The target is the CRISPR-associated endoribonuclease Cas2 from Gammaproteobacteria, or possibly one domain of it: MHWLVCFDISDDKRRRKVVKLLQQHGERVQFSVFELRLHGQQLSELKTQVAKVIKLPDRLHYIPLCGKDLGRRMADGQGTVLYFQDYRLVT

The starting binder is a 124-residue nanobody: QVQLVESGGGLVQAGDSLTLSCAASGRTSSITAMGWFRQHPGKEREFVASISRYSSYTYYADSVKGRFTISRDDVKNMVYLQMNSLKPEDTAVYYCAALVLESYGGSYSYQEYWGQGTQVTVSS

Predicted structure:
Amino acid sequence: MHWLVCFDISDDKRRRKVVKLLQQHGERVQFSVFELRLHGQQLSELKTQVAKVIKLPDRLHYIPLCGKDLGRRMADGQGTVLYFQDYRLVT
Amino acid sequence: QVQLVESGGGLVQAGDSLTLSCAASGRTSSITAMGWFRQHPGKEREFVASISRYSSYTYYADSVKGRFTISRDDVKNMVYLQMNSLKPEDTAVYYCAALVLESYGGSYSYQEYWGQGTQVTVSS
């Protein structure tokens, strides 16, 4: 299953630790945004690993993307691209 | 959802000690960290201290290191801030905060919950 992960982590060391965890499962698509492919228990394991690193006032979001959503994002362009842009502007 | 209630604020003299308490209620099992922020008059909220639920890590702002100690009681769902050697510059409204990983329609987001604040006034 595909996931979008958006974060706002100002501390360099914590941010690098989170980026390293995310890179194991996917690609950076923006400075603070990753697209991940997670199978079985990988999401639960990743959430646990991130929770050990993240502290107040860090922000992070996991957003599910299904196969139809990924297709609509690339084929439609407007809706899915707007989600990326909206998240980037908010974070 | 999580509710946070602070207590223990008041008026003290410079050099005194004071303990703040924060009681958490509601879906407390989803809390990943708790902490304290403070707001001086006319200023933005600033970070004071944080304690992780999943580790023994505590984290302090430089301005309070060595004077303030954060601790927790997981049975009572309480977080404490022991403030020693108080200075007039510690005068502020102190807010308890919690970092919670929540589910929204299949998404997961870290959310901040805040208490109402408790006034600490340190006179010289």

The site on Cas2 spans helical residues (R14, L43, K47, V50 to K52), strand residues (W3, L60 to P64) and loop residues (S10, D11, I54 to D58), mixing hydrophobic side chains with charged ones. Nanobody positions are counted straight along the chain, without an antibody numbering scheme. All structures and binding effects here are computational predictions, which only experiments could confirm. Each mutant is built on the incumbent, the best design so far, and compared with it. The starting nanobody, our first incumbent, has no reliably predicted placement on Cas2.

We begin in CDR3 with Y110->V, which underperforms the incumbent in silico. A large aromatic side chain becomes a small, branched one. Neither version docks convincingly, so the loss cannot be traced to a contact.

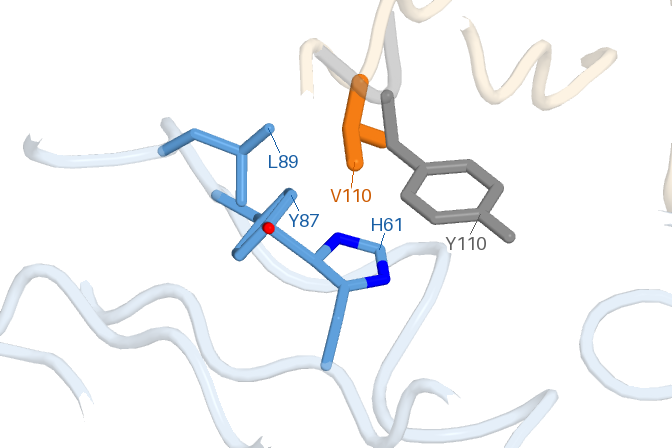
Y110->V near target H61, Y87 and L89, with the old binder overlaid on the new pose, the old side chain gray, the new one orange and target residues blue. Each close-up shows one of several predicted models, with close polar atoms joined by dashes; the text goes by what most predictions agree on, which may be fewer bonds.

Y110->E, at the same position, also underperforms in silico. Glutamate puts a negative charge where the ring was, but the placement remains uncertain and offers no explanation.

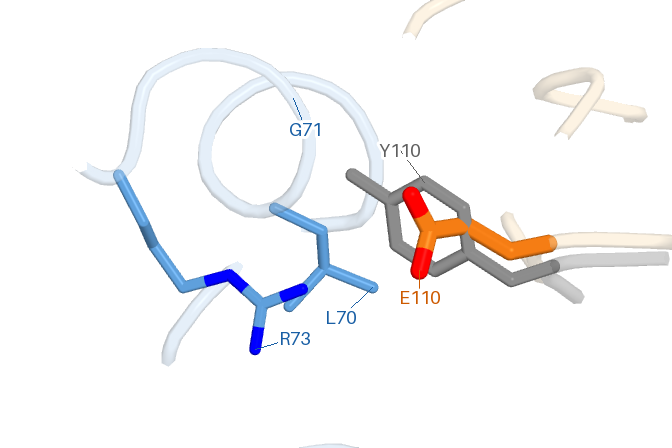
Y110->E near target L70, G71 and R73, with the old binder overlaid on the new pose.

The CDR3 pair L101->V/S109->N trails the incumbent in silico. One mutation shortens a hydrophobic side chain and the other enlarges a polar one. Without a dependable pose, we cannot say which matters.

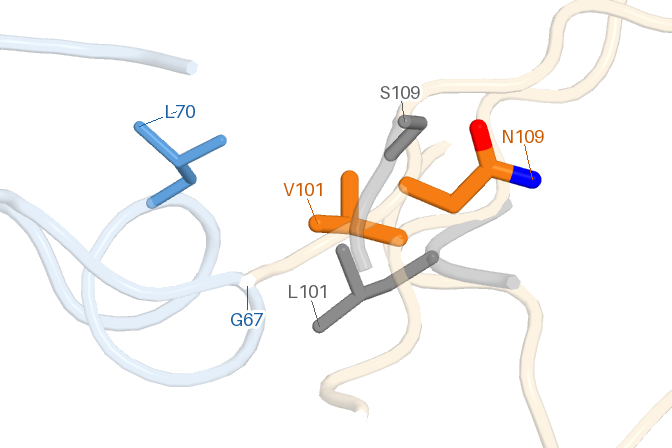
L101->V/S109->N near target G67 and L70, with the old binder overlaid on the new pose.

With L99->E/S107->R/Y110->N/E112->M, the mutant underperforms in silico. These mutations redistribute charge along CDR3 and remove an aromatic ring, and the nanobody still finds no clear seat on Cas2.

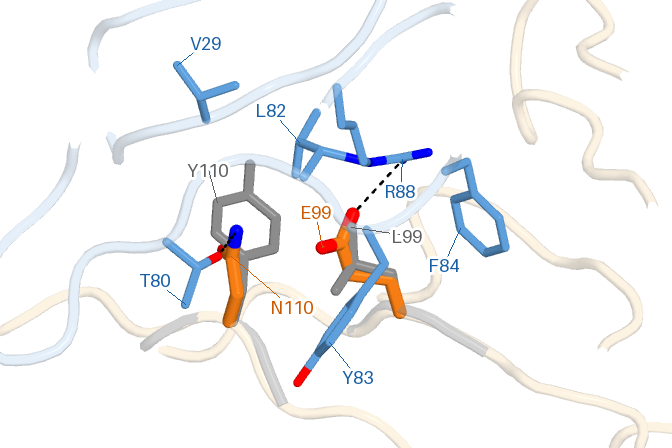
Y110->N and L99->E near target V29, L82, Y83, F84 and R88, with the old binder overlaid on the new pose.

Another CDR3 set, L99->P/S107->V/Y108->V/E112->Q, likewise falls short in silico. Proline restricts the backbone and valines favor extended conformations, so the loop may change shape, but the pose is too uncertain to tell. The starting design remains the incumbent.

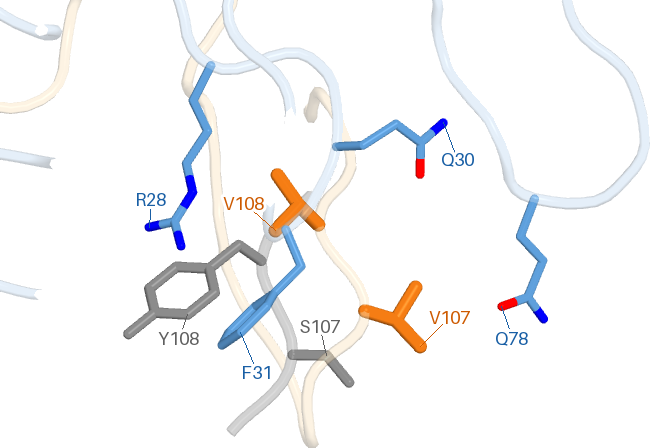
Y108->V and S107->V near target R28, Q30, F31 and Q78, with the old binder overlaid on the new pose.

T58->A/E102->V, pairing a CDR2 mutation with one in CDR3, outperforms the incumbent in silico and replaces it. Neither new residue keeps a consistent contact with Cas2, so the contacts leave the gain unexplained. Losing a hydroxyl and a negative charge might alter how the loops settle, though we cannot separate the two mutations.

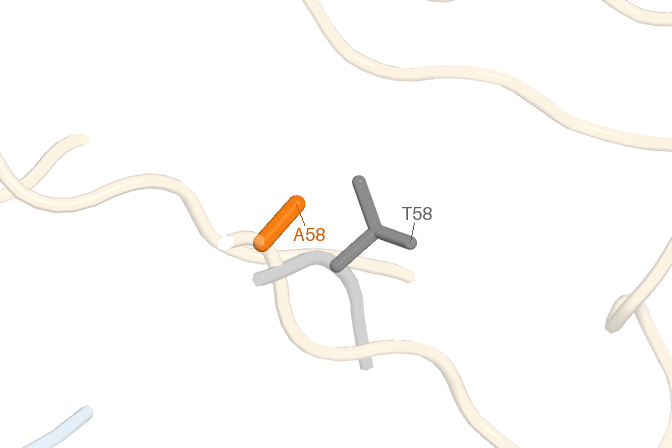
T58->A, with no target residue close enough to be drawn.

The single CDR2 mutation Y57->S outperforms the incumbent in silico by a wide margin. The tyrosine had no lasting contact with the target, whereas the serine hydrogen-bonds to target K55. Elsewhere, binder T32 now rests against target A51, and binder S50 against target L56. A reasonable inference is that removing the bulky ring lets the nanobody sit closer, while the short hydroxyl side chain suits the lysine. Notice that one mutation can change contacts well beyond its own position. This mutant becomes the incumbent.

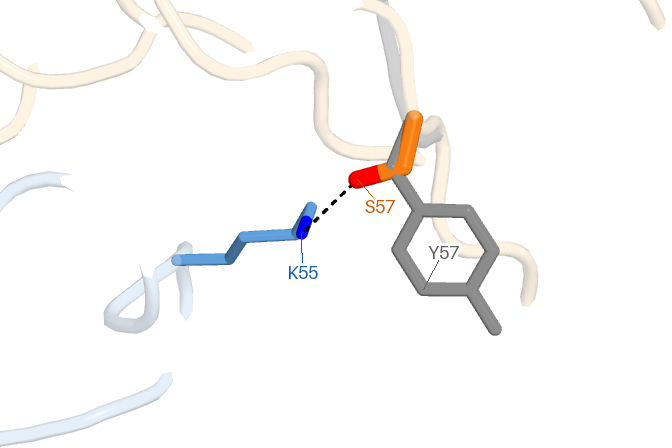
Y57->S beside target K55, with the old binder overlaid on the new pose.

Next, M34->F/Y54->F/S107->L/Y108->D underperforms heavily in silico. Binder position 34 in CDR1 still only grazes target L56, and position 54 in CDR2 still lies against target A51 and K52. In CDR3, L107 leans on target I63, where serine brushed Y62, I63 and P64. Binder Y108 lay against target W3, K47 and Y62. Aspartate keeps the latter two and the backbone hydrogen bond with Y62, and adds a salt bridge to K47, but it loses W3. The charge pair may be poor compensation for the ring's broad surface, although the other mutations could contribute.

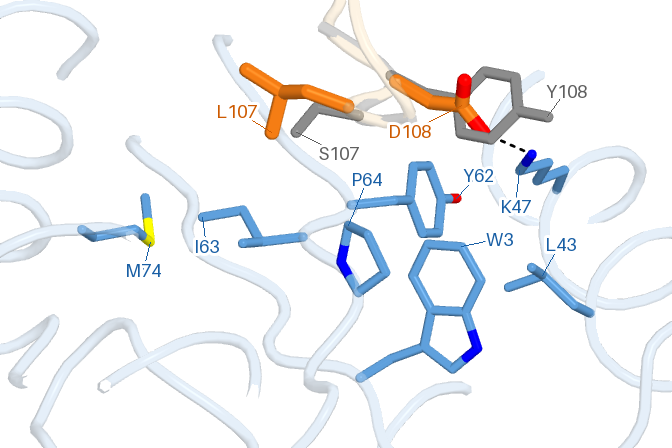
Y108->D and S107->L among target W3, L43, K47, Y62, I63 and P64.

For Y54->D/A58->S/Y59->F/Y110->F, the in silico result is far below the incumbent's, and the docking becomes unreliable. In the incumbent, binder Y54 covers target A51 and K52, A58 skims target K55, and Y59 meets target R14 and K55. Binder Y110 nestles against target I54 and L60, with a backbone hydrogen bond to L60. The mutant loses a ring at 54 and the tyrosine hydroxyls at 59 and 110. Phenylalanine looks conservative, but this combination cannot tell us whether it is tolerated.

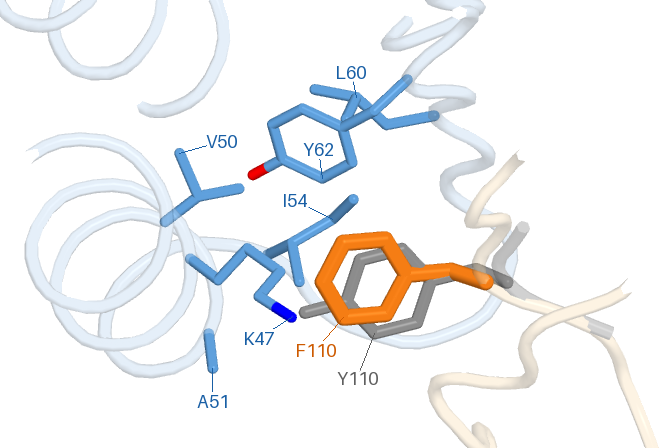
Y110->F among target K47, V50, A51, I54, L60 and Y62.

A33->V/S55->T, in CDR1 and CDR2, underperforms by a large margin in silico. Binder A33 lightly met target I54, K55 and L56, and valine presses on L56. Binder S55 lightly met target K52 and K55, and threonine presses on K52. Yet framework F47 loses its contacts with target L56 and P57, and binder S50 loses its hydrogen bond to the L56 backbone. The added branching may wedge the surfaces apart, buying local contact at the expense of the wider fit.

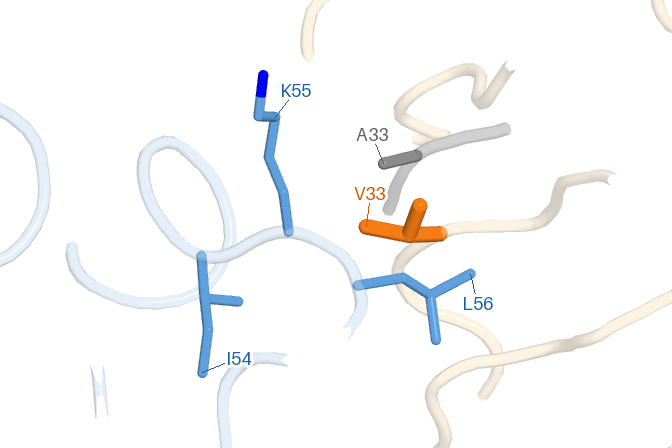
A33->V beside target I54, K55 and L56.

The mutant S57->R/A58->V/L99->K/S107->T also does far worse in silico, and no trustworthy pose survives. Arginine replaces the serine that hydrogen-bonded to target K55, and lysine replaces a CDR3 leucine that sat against target I54, K55 and L56. Both put positive charge near a target lysine, and K99 also faces hydrophobic neighbors, a plausible mismatch. Positions 58 and 107 made only glancing contacts, but cannot be cleared of blame.

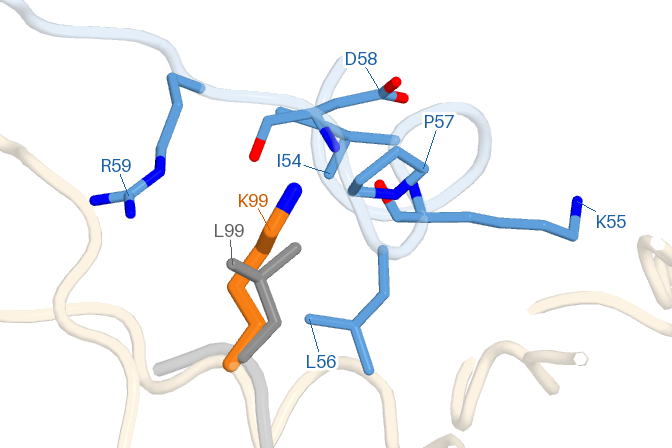
L99->K near target I54, K55, L56, P57, D58 and R59, with the mutant overlaid on the earlier design's pose.

In silico, S50->T/L101->I/S107->M/Y110->S greatly underperforms the incumbent. The placement again becomes uncertain. Binder S50 both touched target L56 and hydrogen-bonded to its backbone, while L101 fitted against target K47 and Y62. Threonine and isoleucine preserve the chemistry but add a branch next to the backbone. Methionine enlarges the peripheral position 107, and serine at 110 removes the ring that covered target I54 and L60. Any of these could disturb the fit.

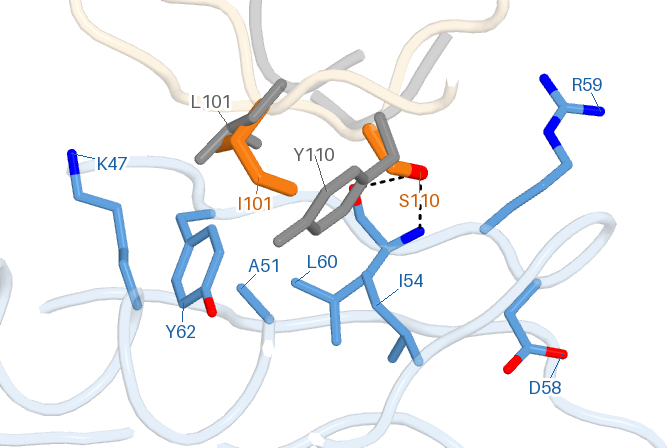
Y110->S and L101->I among target K47, A51, I54, L60 and Y62.

On its own, S55->F underperforms sharply in silico. The binder's serine just reached target K52 and K55, and with phenylalanine the complex has no well-defined arrangement. This CDR2 position probably cannot accommodate a large hydrophobic ring beside those lysines. A light contact need not mean there is space to fill.

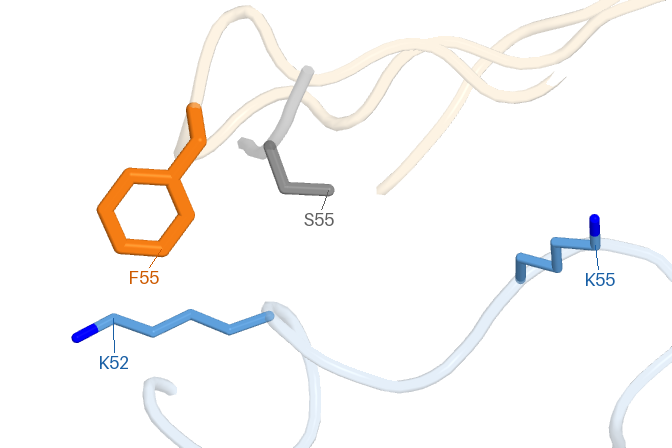
S55->F beside target K52 and K55.

Y110->I falls far behind the incumbent in silico. The tyrosine's contacts with target I54 and L60 give way to an uncertain pose. Isoleucine is hydrophobic and can still make backbone hydrogen bonds, so those properties appear insufficient. The position seems to need tyrosine's flat shape, reach or hydroxyl, consistent with the earlier losses for valine and glutamate.

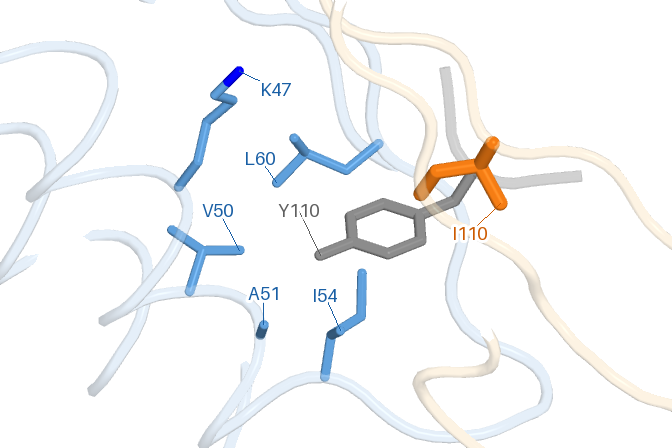
Y110->I near target K47, V50, A51, I54 and L60, with the mutant overlaid on the earlier design's pose.

Nearby, Y108->P underperforms severely in silico. A reliable pose is lost along with the ring that met target W3, K47 and Y62. Proline also lacks an amide hydrogen and constrains the chain, so it may disrupt the backbone pairing with Y62. This single mutation shows that position 108 is sensitive, without separating side-chain from backbone effects.

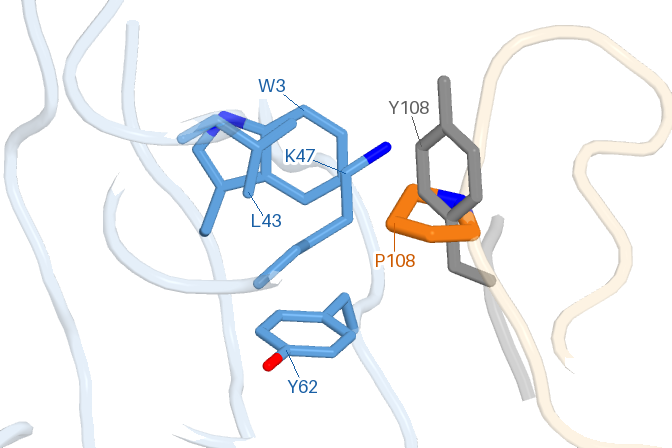
Y108->P near target W3, L43, K47 and Y62, with the mutant overlaid on the earlier design's pose.

S55->D/S56->G/Y104->V/E112->Y outperforms the incumbent in silico and takes its place. In CDR3, binder E112 lay against target L56 and R59, forming a salt bridge with R59. Tyrosine gives up R59, but spreads over L56 and P57 and hydrogen-bonds to the backbone of P57 and D58. Binder D55 makes no persistent contact, despite the lysines its predecessor brushed, and positions 56 and 104 make none before or after. Binder Y54 loses touch with target A51. The tyrosine's fit to the target loop is the most visible explanation, but the gain belongs to all four mutations together.

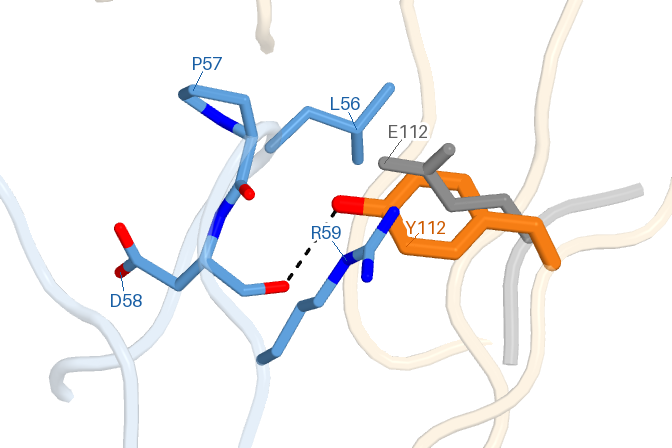
E112->Y beside target L56, P57, D58 and R59.

Against this incumbent, S52->T/Y54->H/Y108->G/S109->I underperforms markedly in silico. In CDR2, T52 turns a faint contact with target K55 into a hydrogen bond, and H54 stays against target K52. In CDR3, G108 retains the backbone hydrogen bond with target Y62 but loses the side-chain packing with W3, K47 and Y62. Binder I109 still meets target H61 but lacks serine's hydrogen bond to it, and binder Y110 slips away from target I54. These CDR3 losses probably outweigh the new bond.

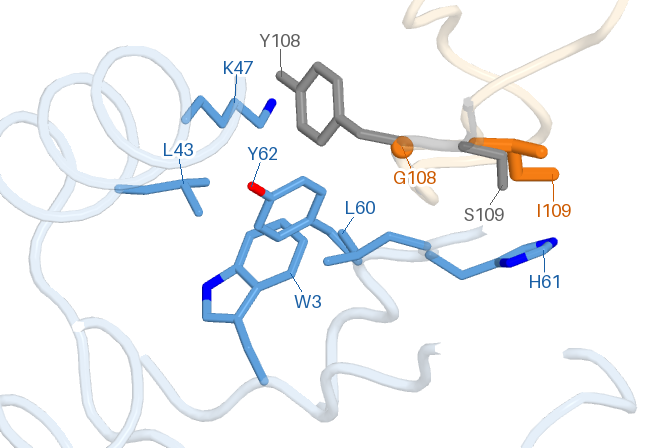
Y108->G and S109->I among target W3, L43, K47, L60, H61 and Y62.

The best design overall therefore carries S55->D/S56->G/Y57->S/T58->A/E102->V/Y104->V/E112->Y. It far outperforms the starting nanobody in silico and has a confidently predicted interface: QVQLVESGGGLVQAGDSLTLSCAASGRTSSITAMGWFRQHPGKEREFVASISRYDGSAYYADSVKGRFTISRDDVKNMVYLQMNSLKPEDTAVYYCAALVLVSVGGSYSYQYYWGQGTQVTVSS

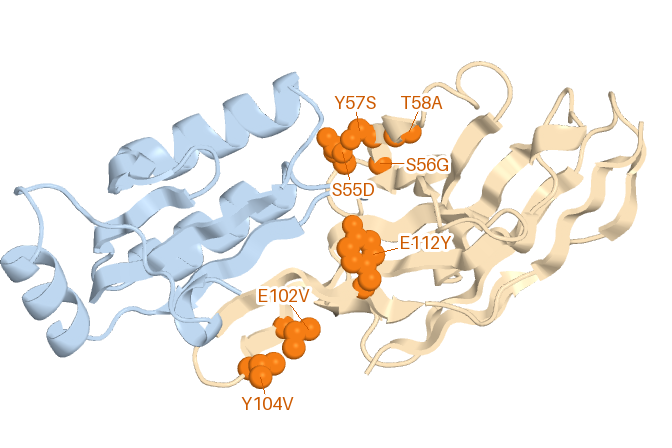
The whole final complex, with the target pale blue, the binder pale orange and side chains that differ from the start shown as orange spheres.

What does this target want from a binder? Along the Cas2 strand from L60 to Y62, the predictions favor backbone pairing with CDR3, supported by tyrosines. Binder Y108 covers target W3, K47 and Y62, and binder Y110 covers target I54 and L60. Between them, the small polar S109 hydrogen-bonds to target H61, while the binder's hydrophobic L101 adds contact with target K47 and Y62.

Around target L56 and P57, the predictions favor a hydrophobic cradle built from binder F37 and F47 in the framework and L99 and Y112 in CDR3, with S50 and Y112 hydrogen-bonding to the target backbone. Binder 57 does much better as a small, polar serine, bonded to target K55, than as tyrosine. At the edges, binder T32 meets target A51, binder Y54 meets target K52, and binder Y59 meets target D11, R14 and P57.

The clearest things to avoid, judging by single mutants, are proline at binder 108, an aliphatic replacement for Y110 and a bulky ring at 55. Combined mutants also caution against added bulk at 33, positive charge at 57 or 99, and shrinking Y108, even when a salt bridge results. Overall, the predictions favor aromatic cover and backbone hydrogen bonds, with small side chains where the two surfaces come close.